Mutations in a nanobody designed against a Paenibacillus VOC domain-containing protein

Target, a VOC domain-containing protein from Paenibacillus: MMNEKEATLIKPELGGYFLYVRDLKKAIQMYCSLFEFPVKEEEVLFGHLYFMPNGIIIDSNDMEGRPIPEWLPVSLKLSTTDINTAFNYVQELGFNIVYGIDRSPIVSWFLFKDPDGNTLMMCEDHK

Starting nanobody, numbered sequentially along the chain: DVQLQASGGGSVQAGGSLRLSCVASQNILDFSLMGWYRQVPGSQRERVALIVGDRIEYAGSVEGRFTISRDNAKNSIYLQMNNLKPEDSAVYYCRAWRGRDYWGQGTQVTVSS

The two are predicted to dock like this:
């Protein structure tokens, strides 16, 4: 007998995460470098969308004229195997540090932001 | 997990037609993006045709000759390729995206002059 699992109305898996930016080309270069993905500018769709392999959708739609916030709450948590190298790397790529490295026996982390004010956390789990 | 099975490739003379199919292992409406890429050995894959929601985008080199479509009941997308040219010879791959990329194994298209 087929296992008749009713389809859920809302799928529990995330379909993607919209990351809103003002300068699409610059953002694609920064985030592709951050994740070590090749930059494929020809993959821009409809003049404003870029689908990254890891579930991020970079989108410049409706961002013109919006003021850049001074800060926002953390919306994305990233992982690294080396918090010190990651700390230097994000700054080299054009991100700004919001909160420097906090170290504990189980986790080290810092906060950084992109030019559009999107705030991210970088974590190294020491488990 | 997600499986994409591409088929319908083959050999055809210039001016001919082929229809490619890509069958997904789950409901194709779950994907934010689906479509076709092609690759000639030694080159990067290039976009051929994509469906994003109800919007479609074609590469300029195929517009007017190729048509992408979908059949939700068969969990499939198609690429109808008309007026084929030797330059269209490549391995054609289907792509689906929902939180990450999924790629099919590809199907060879060979157009002889």
């Amino acid at each position: 007998m087929m296992n008749e699992k009713e389809a859920t109305l809302i799928k529990p898996e995330l379909g993607g995460y919209f990351l809103y930016v003002r300068d699409l080309k610059k953002a694609i270069q920064m985030y592709c470098s951050l994740f070590e993905f090749p930059v494929k500018e020809e993959e821009v769709l409809f003049g404003h969308l870029y689908f990254m392999p890891n579930g991020i959708i970079i989108d410049s739609n409706d961002m013109e004229g919006r003021p850049i916030p001074e800060w926002l709450p953390v919306s994305l948590k990233l992982s690294t195997t080396d918090i010190n190298t990651a700390f230097n790397y994000v700054q080299e790529l054009g991100f700004n540090i919001v909160y420097g490295i906090d170290r504990s026996p189980i986790v080290s982390w810092f906060l950084f932001k992109d030019p559009d004010g999107n705030t991210l956390m970088m974590c190294e789990d020491h488990k | 997990d997600v499986q994409l099975q591409a088929s319908g490739g083959g050999s055809v003379q210039a001016g001919g037609s082929l229809r490619l199919s890509c069958v997904a292992s789950q409901n194709i409406l779950d994907f934010s993006l689906m479509g076709w890429y092609r690759q000639v050995p030694g080159s990067q894959r290039e976009r051929v045709a994509l469906i994003v929601g109800d919007r479609i985008e074609y590469a300029g080199s195929v517009e007017g000759r190729f048509t992408i479509s979908r059949d939700n009941a068969k969990n499939s997308i198609y690429l109808q390729m008309n007026n084929l040219k030797p330059e269209d010879s490549a391995v054609y791959y289907c792509r689906a995206w929902r939180g990450r990329d999924y790629w099919g194994q590809g199907t060879q298209v060979t157009v002889s002059s």

All structures and outcomes below were computed rather than measured, and remain unverified predictions.

1. D101->E, in CDR3, left the expected binding about unchanged from the starting design, which served as the first template. D101 had only grazed target P53, whereas the longer glutamate packed against it and formed a backbone-to-backbone hydrogen bond. Binder E57 lost its hydrogen bond to the backbone of target F46, possibly offsetting the gain. The mutation was not kept.

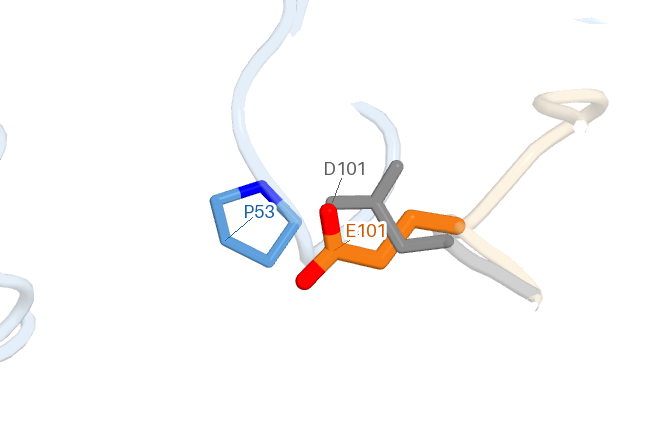
D101->E beside target P53, with the old side chain in gray, the new one in orange and target residues in blue. Each close-up shows one of several predicted models, with close polar atoms joined by dashes; a bond that most other predictions lack is treated as absent in the text.

2. With D101->Q, the candidate was expected to be neither a stronger nor a weaker binder. The neutral glutamine made the same packing contact and backbone hydrogen bond with target P53 as glutamate had. Neither added length nor loss of charge seemed to matter much here, and the template stayed.

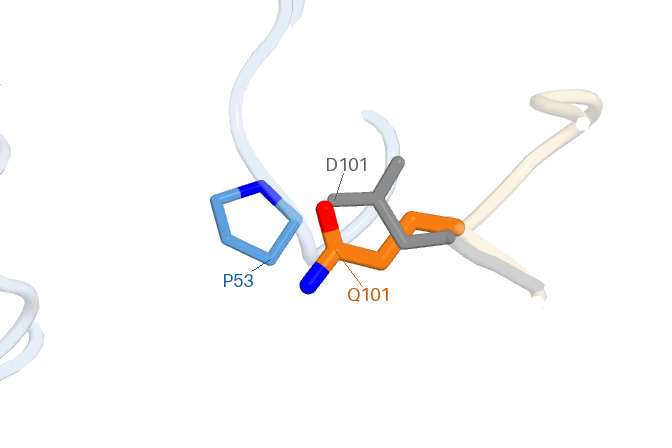
D101->Q beside target P53.

3. G99->N, also in CDR3, was expected to give a stronger binder. Glycine had held target G15 and G55 through backbone hydrogen bonds alone. Asparagine preserved these and added packing against target L14 and G15, probably because a compact side chain can lie close to a glycine-rich loop. This candidate became the template.

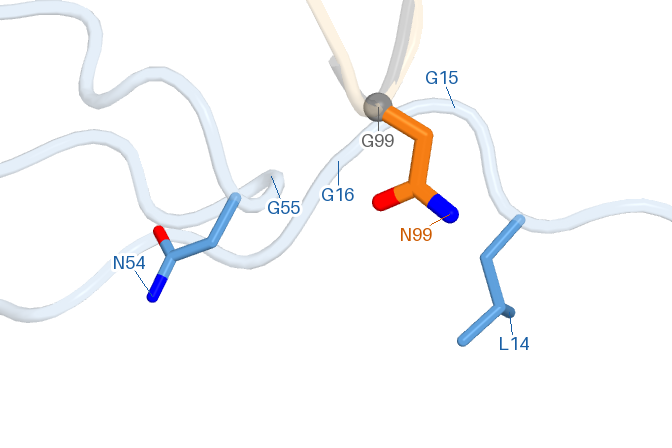
G99->N with target L14, G15, G16, N54 and G55.

4. D101->E, now on the N99 template, produced a candidate expected to be a weaker binder. Glutamate again engaged target P53, and binder R100 gained contact with target N54. However, binder V52 and R98 stopped packing against target F51 and G15, respectively, and binder R55 lost a hydrogen bond to target H48. These scattered losses may have outweighed the local gain, and the mutation was dropped.

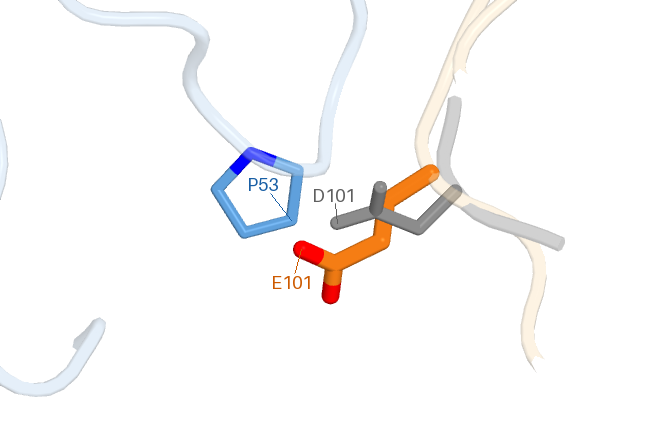
D101->E on the N99 template, beside target P53.

5. For L33->M, in CDR1, an equally strong binder was expected, roughly speaking. Methionine rested against target F51 as leucine had, suggesting that either flexible, nonpolar side chain suited this aromatic surface. The template retained L33.

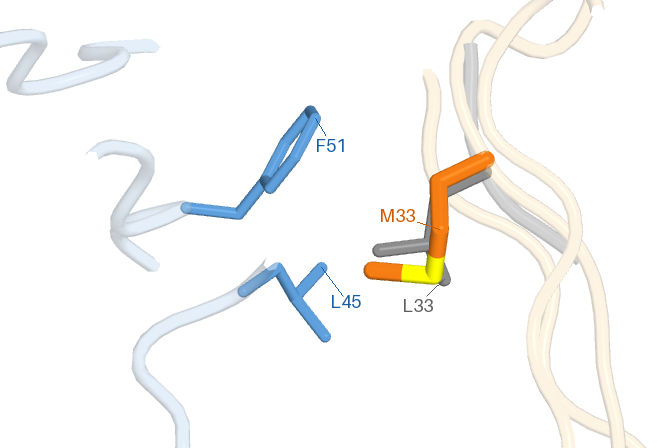
L33->M with target L45 and F51.

6. The CDR3 mutation N99->S made little difference to expected binding. Serine kept the backbone bonds to target G15 and G55, but traded asparagine's packing for hydrogen bonds to the backbone of target L14, G15 and G16. The salt bridge between binder R95 and target E43 disappeared. Small polar side chains thus appeared able to engage this loop in either way, and N99 remained.

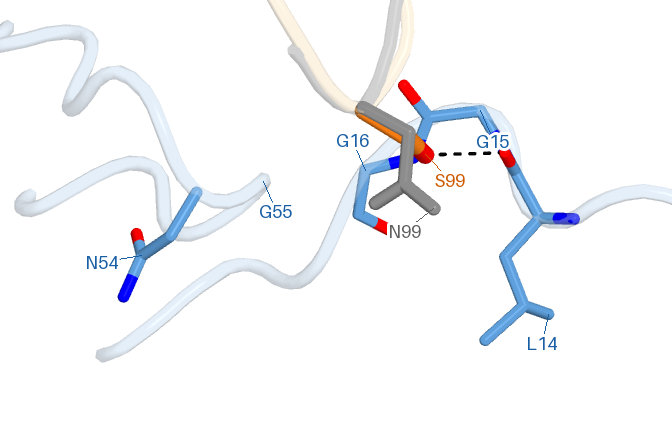
N99->S with target L14, G15, G16, N54 and G55.

7. L33->R was expected to make a much weaker binder. The candidate could not be placed reliably on the target, so no new contacts could be assigned. A long, charged side chain was plausibly a poor replacement for leucine against the nonpolar ring of target F51. It was discarded.

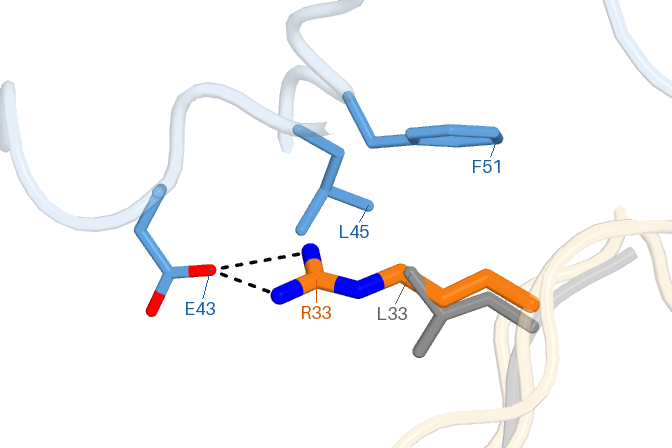
L33->R with target E43, L45 and F51.

8. A weaker binder was also expected from L33->F. Phenylalanine still touched target F51, but binder V52 lost its own contact with that ring, and binder R98 and N99 no longer packed against target G15 and L14, respectively. Since methionine had been tolerated, the bulk and rigidity of a ring were the likely problem. Leucine was again retained.

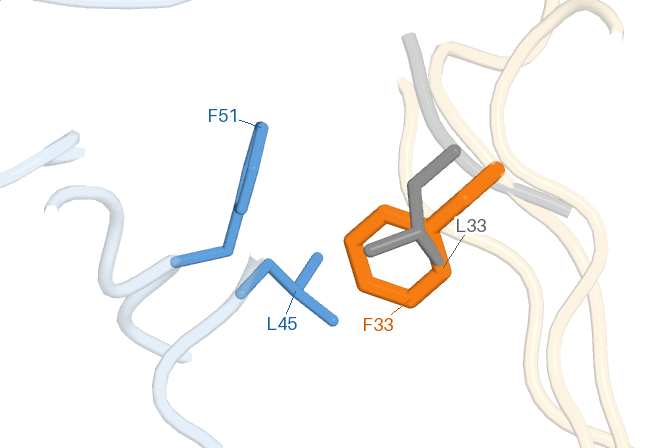
L33->F with target L45 and F51.

9. The candidate carrying R100->G, in CDR3, was expected to be a stronger binder. Arginine had only brushed target P53 and G55, and glycine likewise made slight contact along target M52 to G55. The gains came on either side: binder N99 now packed against target G16, and binder D101 packed against target P53 and formed a backbone hydrogen bond with it. Glycine's small size and flexibility may have let CDR3 settle closer. Although binder R55 lost its bond to target H48 and binder E57 its packing against target F46, this became the template.

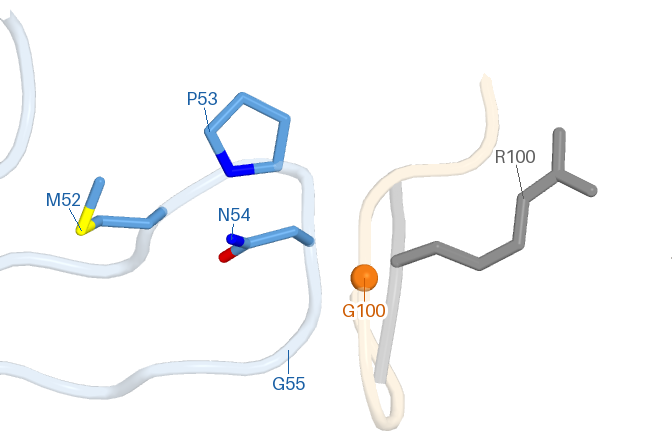
R100->G with target M52, P53, N54 and G55.

10. E57->Y, in CDR2, gave a candidate expected to be a far weaker binder. Glutamate had made only marginal contact with target L45 and F46 in the template, and the mutant had no dependable bound structure. Those light contacts did not explain so large an effect, although the ring may have been hard to accommodate. E57 stayed.

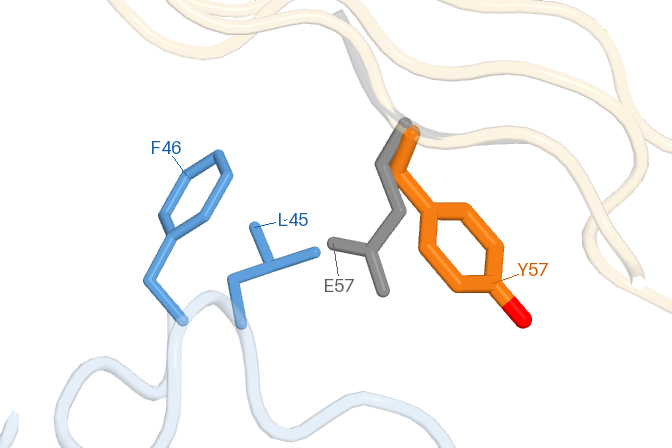
E57->Y, laid onto the template's pose, with target L45 and F46.

11. S32->D + R95->G + W97->Y + R98->K, spanning CDR1 and CDR3, was expected to yield a much weaker binder, and no reliable complex emerged. In the template, S32 had touched target F51, R95 had paired with target E43, and R98 had contacted target G15 and the backbone of target E13. W97 had packed against target G16, F51, G55 and I57 while hydrogen bonding to the backbone of target M52. Shrinking this well-connected ring was a plausible cause, but no mutation was isolated. None was kept.

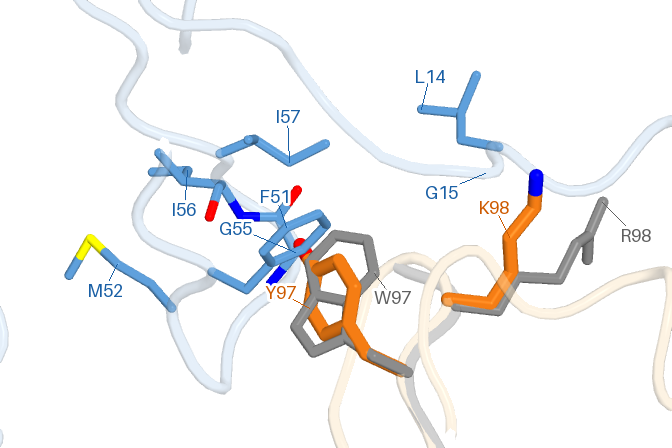
W97->Y + R98->K, laid onto the template's pose, with target L14, G15, F51, M52, G55, I56 and I57.

12. Combining S32->V + R55->N + N99->G + D101->E, across all three CDRs, led to an expected weaker binder. Binder V32, N55 and E101 preserved their predecessors' contacts with target F51, F46 and P53, respectively. G99 kept the backbone bond to target G15 but gave up asparagine's packing along target L14 to G16. That loss fitted the result of candidate 3, though the other mutations may have contributed. The template was unchanged.

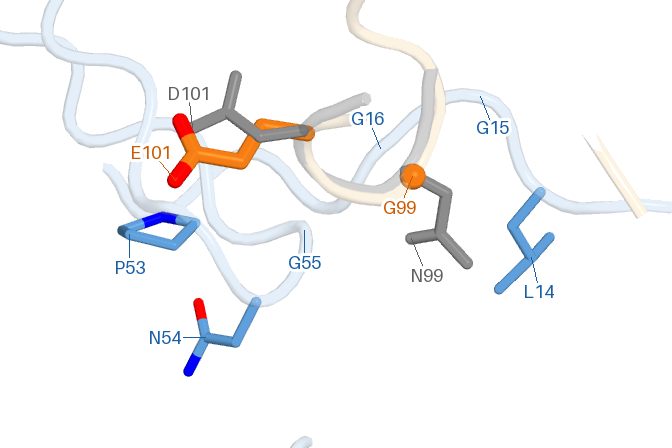
N99->G + D101->E with target L14, G15, G16, P53, N54 and G55.

13. With D30->W + R55->S + G100->Q + D101->G, again across all three CDRs, a far weaker binder was expected. Its position on the target was too uncertain to interpret. The set put a large ring where D30 had lightly touched target K11, shortened the residue lying against target F46, replaced the favorable G100 and removed the side chain beside target P53. These effects could not be separated, and the set was rejected.

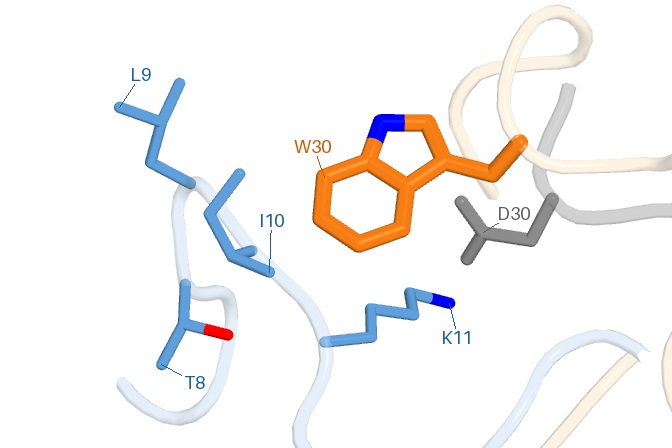
D30->W with target T8, L9, I10 and K11.

14. R98->F, in CDR3, was expected to give a binder about as strong as the template. Phenylalanine still packed against target G15 and replaced arginine's hydrogen bond to the backbone of target E13 with packing. Binder D30, E57 and W97 also gained contact with target K11, F46 and I56, respectively, without a net benefit. A positive charge seemed dispensable here, but R98 remained.

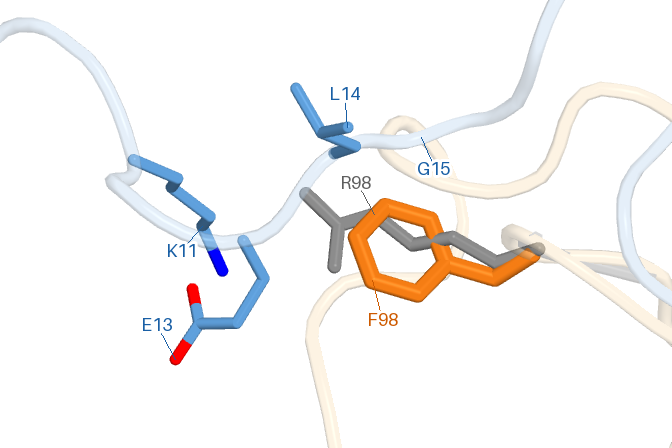
R98->F with target K11, E13, L14 and G15.

15. The candidate with D30->E + R55->Y + R95->L + R98->Y, distributed over the three CDRs, was expected to be a much weaker binder. No trustworthy binding mode was found. The replaced arginines had contacted target F46 (R55), E43 (R95), and E13 and G15 (R98), while D30 had sat near target K11. The tolerance of F98 made a ring there a less likely culprit, but the cause was unresolved. The template stood.

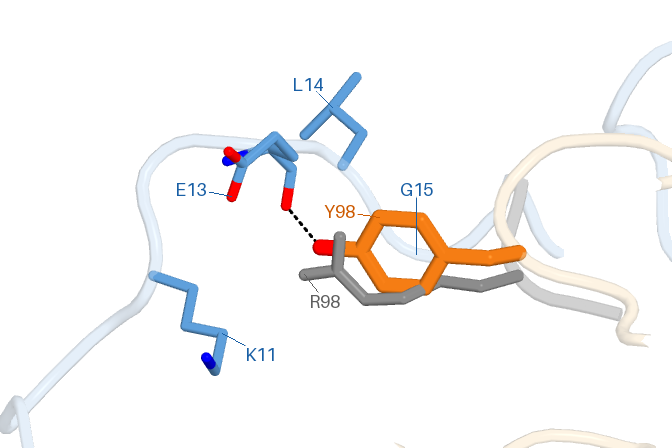
R98->Y with target K11, E13, L14 and G15.

16. From S32->A + L50->E + R95->K + D101->E, in CDR1, CDR2 and CDR3, a stronger binder was expected. Binder A32, E50 and E101 maintained the existing contacts with target F51, L45 and P53, respectively, while K95 gave up arginine's salt bridge and only grazed target E43. Elsewhere, binder D30 packed against target K11, framework R47 hydrogen bonded to the backbone of target V44, and binder R55 regained its bond to target H48. A small overall adjustment may explain the gain, which could not be credited to any one mutation. All four were carried forward.

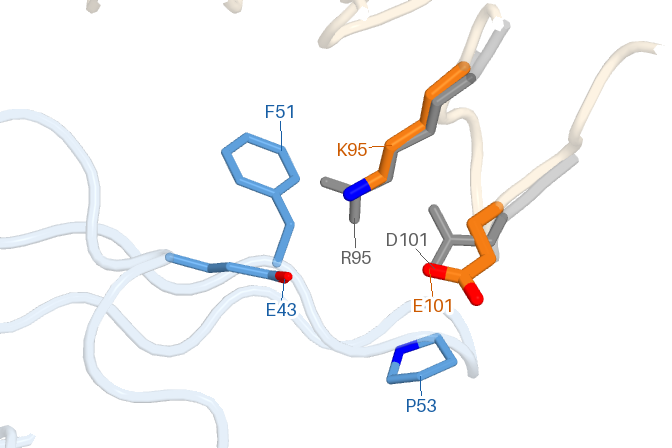
D101->E + R95->K with target E43, F51 and P53.

Candidate 16 was the best design overall, carrying S32->A + L50->E + R95->K + G99->N + R100->G + D101->E. It was expected to be a far stronger binder than the starting nanobody, although its interface was predicted with only moderate confidence.

Final sequence: DVQLQASGGGSVQAGGSLRLSCVASQNILDFALMGWYRQVPGSQRERVAEIVGDRIEYAGSVEGRFTISRDNAKNSIYLQMNNLKPEDSAVYYCKAWRNGEYWGQGTQVTVSS

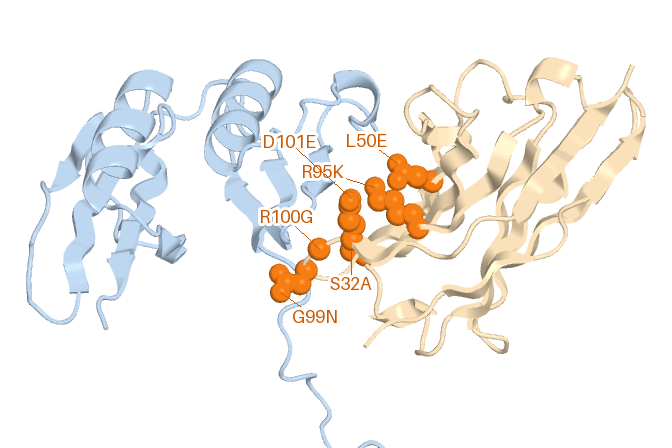
The final complex, with the target in pale blue, the binder in pale orange and side chains that differ from the start as orange spheres.

The predictions favored nonpolar packing around target F51, supplied by binder A32, L33, V52 and W97. Position 33 suited leucine or methionine. W97 also reached target G16 and G55 to I57 and bonded to the backbone of target M52, though it was never mutated alone. The clearest gains lay in CDR3, where a small polar side chain at binder position 99 engaged target L14 to G16, and glycine at 100 appeared to help its neighbors make contact. Binder position 98 accepted arginine or phenylalanine, and 101 could meet target P53 with aspartate, glutamate or glutamine, the effect of glutamate depending on context.

Around this core, the favored design placed binder Y37 and R47 against target E42 to V44, and binder E50, V52, R55 and E57 along target L45, F46 and H48. Binder D30 formed a salt bridge with target K11, whereas the one from binder position 95 to target E43 was not essential. The predictions argued against arginine or phenylalanine at binder position 33, tyrosine at 57, and a return to glycine at 99 or arginine at 100.